User: Which surface of the DNA/RNA-binding protein Alba-like domain-containing protein from Heterotrichida does this nanobody cover?

Target: MERNKEVRVGLSKPYTSYVGASKEILKETGNVELHGLGEATANAVRAGEMLCSLGYATLEKFETLSVSEPDRSGVSRTRAKVIIKLTKAAGFDKAYDDFKNSRTNKKE

Starting nanobody: QWQLVESGGGLVQAGGSLRLSCTASGRPISTDVMGWYRQTAGNEREWVAFILTSGFLVYADSVKGRFTISRDNAKNTVYLQMNSLKPEDTAVYYCARYVLNPETEDGDLYWGQGTPVTVSS

Co-folded model of the target and the binder:
Amino acid sequence: MERNKEVRVGLSKPYTSYVGASKEILKETGNVELHGLGEATANAVRAGEMLCSLGYATLEKFETLSVSEPDRSGVSRTRAKVIIKLTKAAGFDKAYDDFKNSRTNKKE
Amino acid sequence: QWQLVESGGGLVQAGGSLRLSCTASGRPISTDVMGWYRQTAGNEREWVAFILTSGFLVYADSVKGRFTISRDNAKNTVYLQMNSLKPEDTAVYYCARYVLNPETEDGDLYWGQGTPVTVSS
């Protein structure tokens, strides 16, 4: 029924791949959620700020969580998590088309 | 060239306070995301607080109500006021600056050298 709007942000990909994925989800569904855990919170925030600053999205809600999980010795440790909820901005179509056109106008 | 200079760390008793400072070089910080991370031995760096480009403030749950991030654009400086400090706040605290490059839809993340904070019980 609904497309998954969650983007789980990690460390193995450049954060710009999450920007690209989020743009497509925003185009299709109008909403996207960036999920960052531990060190990946930096990439989630970077992607969310890029989307907002470039006019693709508006910040709906910024959620923070503490997640507890045991380490290898069984001792629980707490990790920070963010969930960044974004809605499609009024200027999305123009920003999306402008970037796409700038890429297709360059010959390789 | 982007440089971040941190100061204000040290040794403090539990319940005490410290104020960390981070002064940035180059263009005004008002156009960037500024933030603080911390890292304990054997663990990944942990997010503490951000000021978004809009001015919106965000805090990790573990520091809400105790820490306050702020900035002074005239001094190109971001601060972290840390109150009601606990032993678990012991870490090396890093200033972070995310510089947006809108033409490429890309950006760079810059880190300070870190300033150690020790909270004794």

Reply: It covers a helical face and the neighboring strands. With each chain numbered sequentially, CDR3 lies against target Y15, K23, R46 and M50, CDR1 and CDR2 meet around target E49, and the framework reaches the strands at target F62 and T64. All structures here, and all verdicts on whether binding rises, falls or holds, come from computation rather than measurement.

User: What does N101→H do in the binder's CDR3?

Reply: Predicted affinity is essentially unchanged. Neither asparagine nor histidine keeps a steady contact with the target, and the starting design remains the running best.

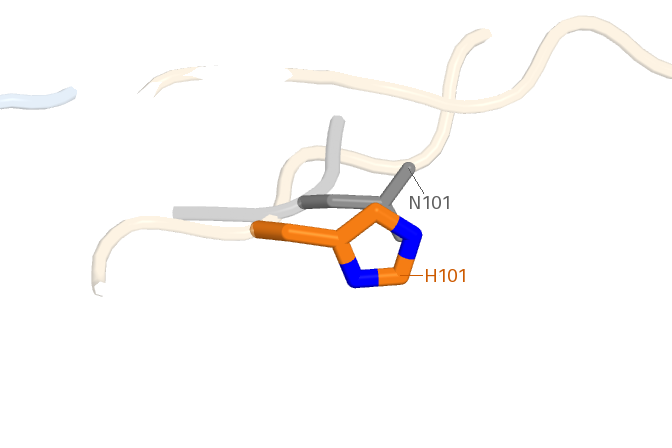
N101→H, with the old side chain gray and the new one orange; target residues, blue in close-ups, are too distant to appear. Each close-up shows one of several predicted models, with close polar atoms joined by dashes; some don't hold up in repeat predictions, and the text doesn't count them.

User: What about D106→L, further along that loop?

Reply: This mutant scores below the running best. Aspartate rests against target T16, whereas leucine leaves the binder without a reliable placement. A bulky hydrophobic group may suit this spot poorly.

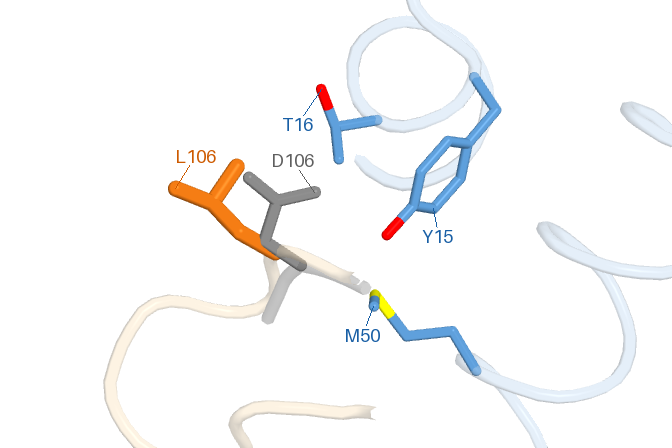
D106→L beside target Y15, T16 and M50.

User: And L109→W, also in CDR3?

Reply: It is predicted to diminish binding. Leucine lies against target R46, and with tryptophan the binding geometry becomes uncertain. The large ring may be hard to accommodate.

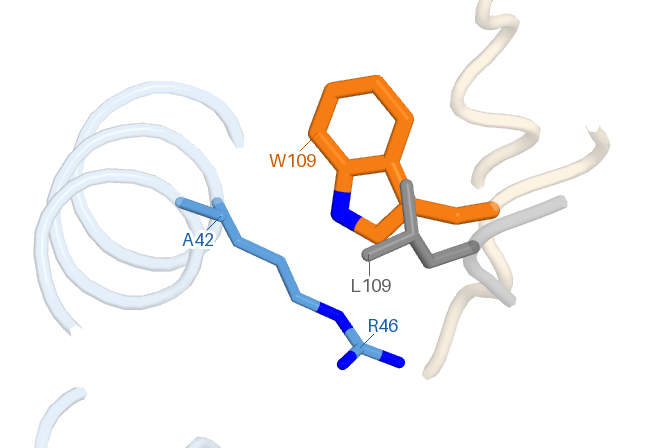
L109→W with target A42 and R46.

User: How does L109→E compare?

Reply: Predicted affinity increases greatly. Where leucine only leans on target R46, glutamate forms a salt bridge with it. Pairing with that positive charge probably explains the gain, and this mutant becomes the running best.

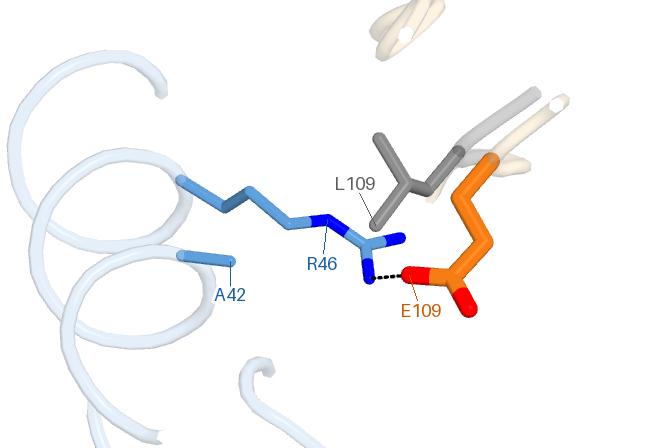
L109→E with target A42 and R46.

User: What happens with Y98→A in CDR3?

Reply: The predicted effect is negative. Tyrosine covers target A42 and R46, while alanine reaches only R46. Binder W47 gains contact with target A80, but binder T53 loses its backbone hydrogen bond to target E49. Removing the ring likely loosens packing along the helix.

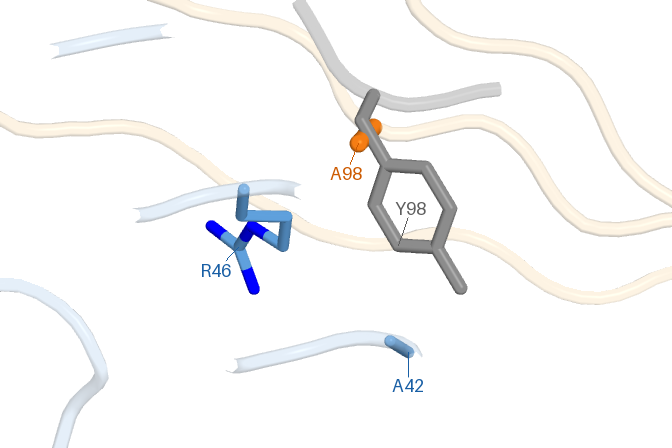
Y98→A near target A42 and R46.

User: And L52→D in CDR2?

Reply: It is predicted to destabilize the complex severely. Leucine sits against target E49, and the mutant has no dependable bound arrangement. Aspartate plausibly sacrifices nonpolar packing while bringing like charges together.

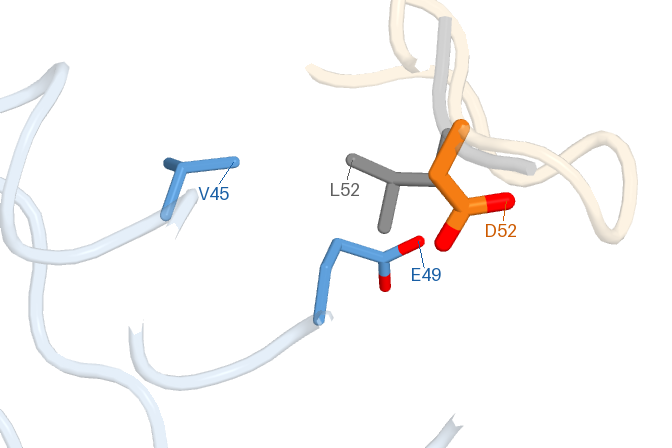
L52→D, laid onto the earlier design's pose, with target V45 and E49.

User: What does N101→H do now that the binder carries E109?

Reply: This time it scores above the running best and is carried forward. Either side chain only grazes target M50, and hydrogen bonds from binder N43 to target R77 and from the binder's G107 backbone to target R46 disappear. These contacts do not explain the gain.

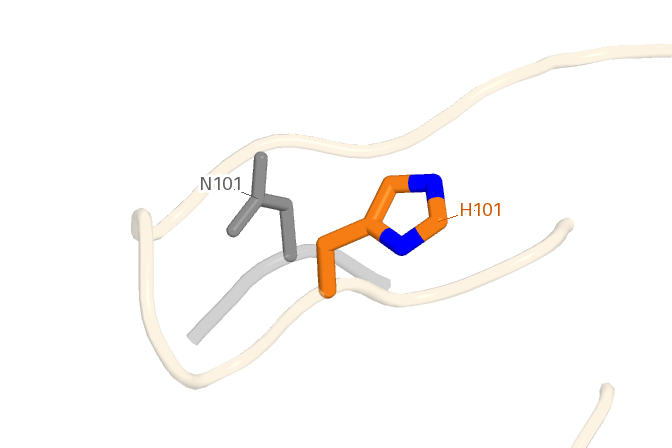
N101→H, with no target residue near enough to draw.

User: How about V33→L in CDR1?

Reply: Predicted affinity decreases. Valine touches target E49, and leucine extends to V45 and R46 as well. Binder E105 gains contact with target Y56, while binder L100 loses contact with target E49. The longer side chain may crowd its neighbors, so touching more need not mean fitting better.

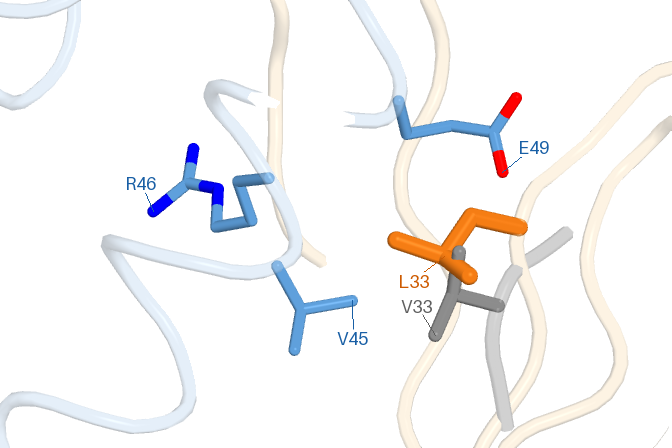
V33→L against target V45, R46 and E49.

User: What about D106→G?

Reply: The predicted effect is neutral, so the running best stands. Aspartate here only brushes target Y15 and M50. Glycine hydrogen-bonds to Y15 through its backbone, and binder N43 regains its bond to target R77. The acidic side chain appears dispensable.

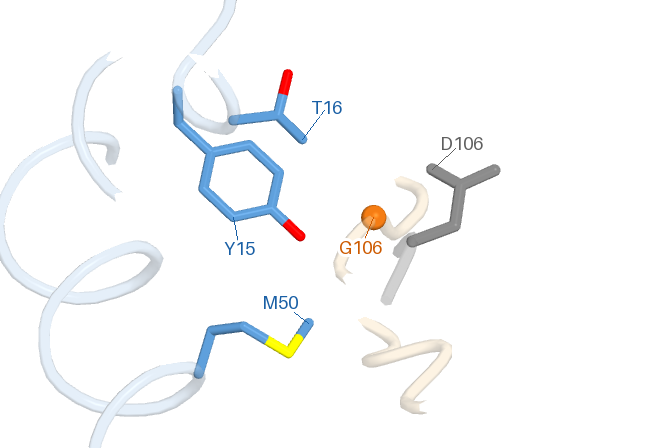
D106→G near target Y15, T16 and M50.

User: And F56→I in CDR2?

Reply: It is predicted to boost binding and joins the running best. Phenylalanine lies against target L59 and F62 on the strand, whereas isoleucine merely skims L59. The smaller side chain might relieve strain, but the contacts alone do not account for the improvement.

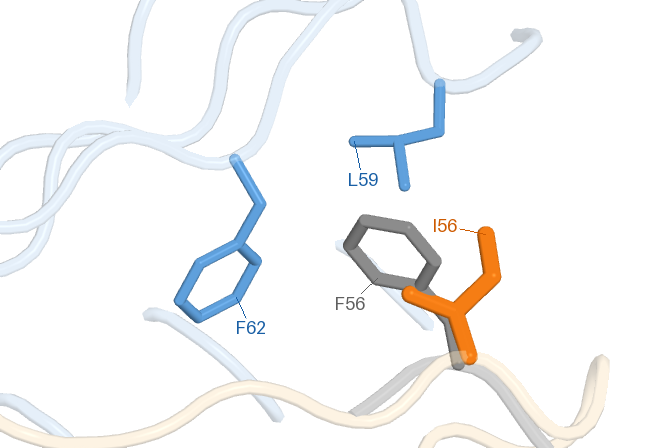
F56→I beside target L59 and F62.

User: How does Y98→V fare?

Reply: It scores far below the running best. Like alanine, valine keeps target R46 but loses A42. Binder W47 also loses target T41, although binder E44, E105 and D106 gain contacts with target G38, Y56 and T16, respectively. Both replacements suggest that tyrosine's reach matters.

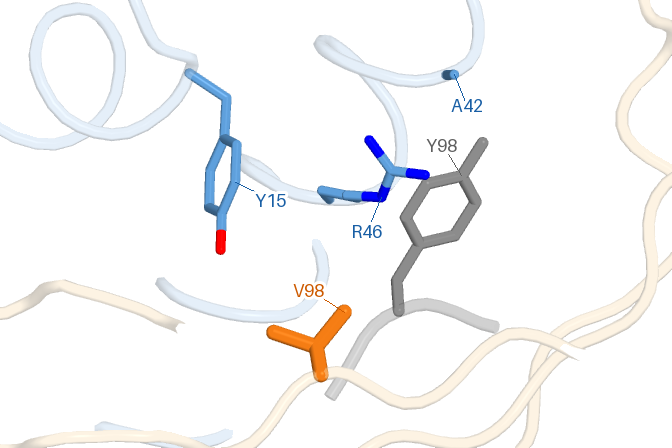
Y98→V with target Y15, A42 and R46.

User: What does L52→K do?

Reply: The predicted effect is strongly negative. Leucine now contacts target E49 and F62, and lysine yields no trustworthy placement despite its charge being opposite to E49's. Since aspartate also fares badly, this position probably needs nonpolar packing.

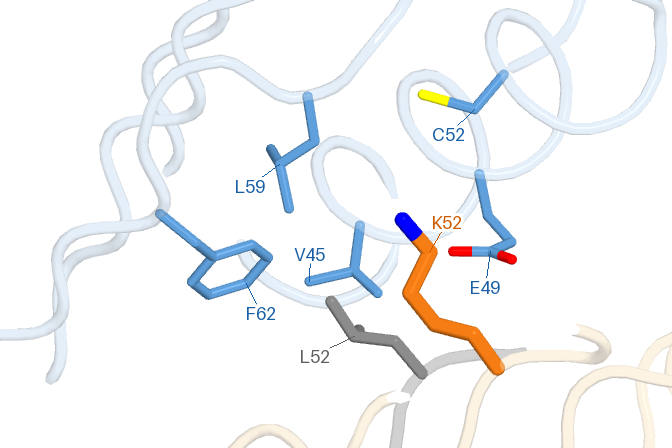
L52→K among target V45, E49, C52, L59 and F62.

User: And next door, T53→H?

Reply: It scores about level with the running best and is not kept. Histidine preserves threonine's backbone and side-chain hydrogen bonds to target E49 and adds packing against target E49 and S53. Meanwhile, binder D106 loses its backbone bond to target Y15, perhaps offsetting that addition.

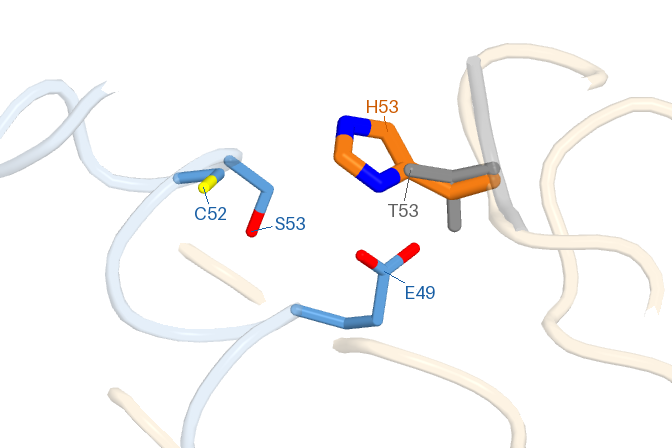
T53→H with target E49, C52 and S53.

User: What about E105→D in CDR3?

Reply: This change is predicted to diminish binding. Glutamate forms a salt bridge with target K23 and rests against target L54 and F99, while aspartate holds no lasting contact. Binder L52 also loses target F62, binder L100 loses target M50, and binder D106 loses its backbone bond to target Y15. The charge is the same, so the shorter reach is the likely cause.

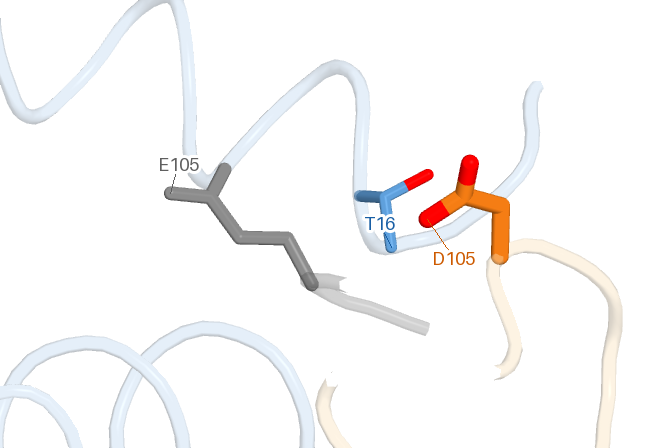
E105→D, with the old binder laid onto the new pose, near target T16.

User: How does D106→S do?

Reply: Predicted affinity holds steady, and aspartate stays. Both residues make the backbone hydrogen bond to target Y15. Together with the glycine and leucine mutants, this suggests a position that tolerates small or polar residues better than hydrophobic bulk.

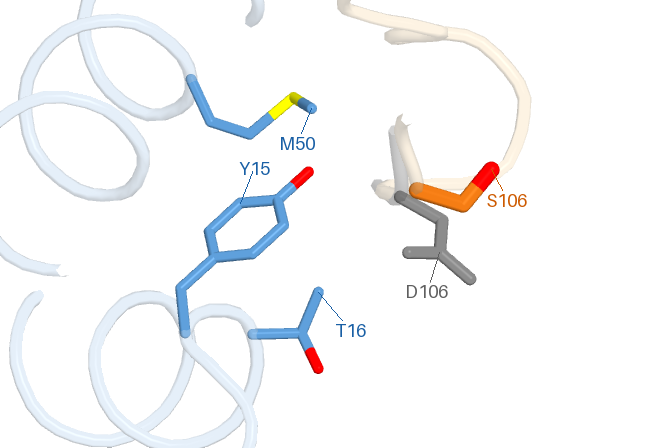
D106→S beside target Y15, T16 and M50.

User: And E109→R?

Reply: Predicted affinity decreases sharply. Glutamate's salt bridge with target R46 is removed, and the binder can no longer be placed with confidence. Repulsion between the arginines is a plausible reason.

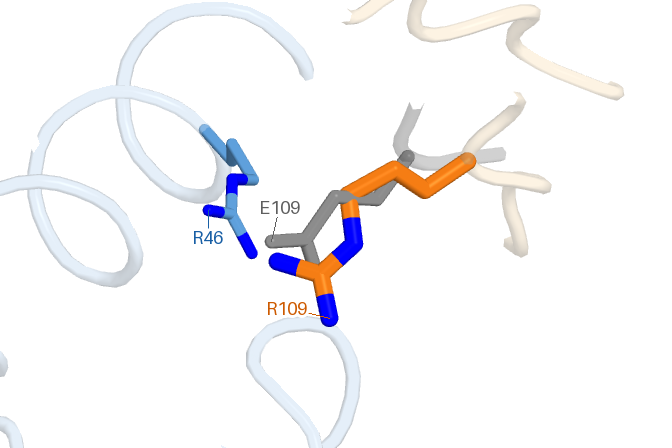
E109→R facing target R46.

User: Which design is best overall?

Reply: The one carrying F56→I/N101→H/L109→E, which scores far above the start and has a confidently predicted interface.

Its sequence: QWQLVESGGGLVQAGGSLRLSCTASGRPISTDVMGWYRQTAGNEREWVAFILTSGILVYADSVKGRFTISRDNAKNTVYLQMNSLKPEDTAVYYCARYVLHPETEDGDEYWGQGTPVTVSS

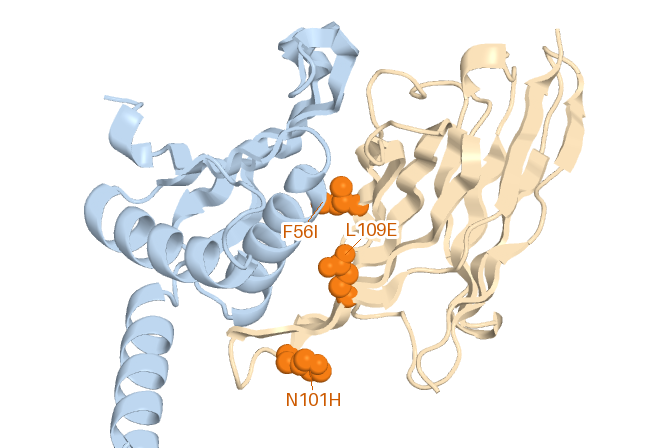
The final complex, with the target pale blue, the binder pale orange and the side chains of F56→I/N101→H/L109→E as orange spheres.

User: What does this target want from a binder?

Reply: The predictions favor CDR3 glutamates that reach the target's positive charges: binder E109 for target R46, and binder E105 for target K23. They also favor a large aromatic side chain at binder 98, across target A42 and R46, and nonpolar leucine at binder 52, against target E49 and F62. In the binder, valine is preferred to leucine at 33 and isoleucine to phenylalanine at 56, while histidine at 101 helps alongside E109 for unclear reasons.

Binder T53 hydrogen-bonds to target E49, a role histidine can also fill, and the backbone at binder 106 and 107 bonds to target Y15. In the framework, W47 spreads over the target's strands and E44 pairs with target R79, though no mutant tests either.

The predictions argue against charge at binder 52, arginine or tryptophan at 109, leucine at 106, and shorter side chains at 98 or 105.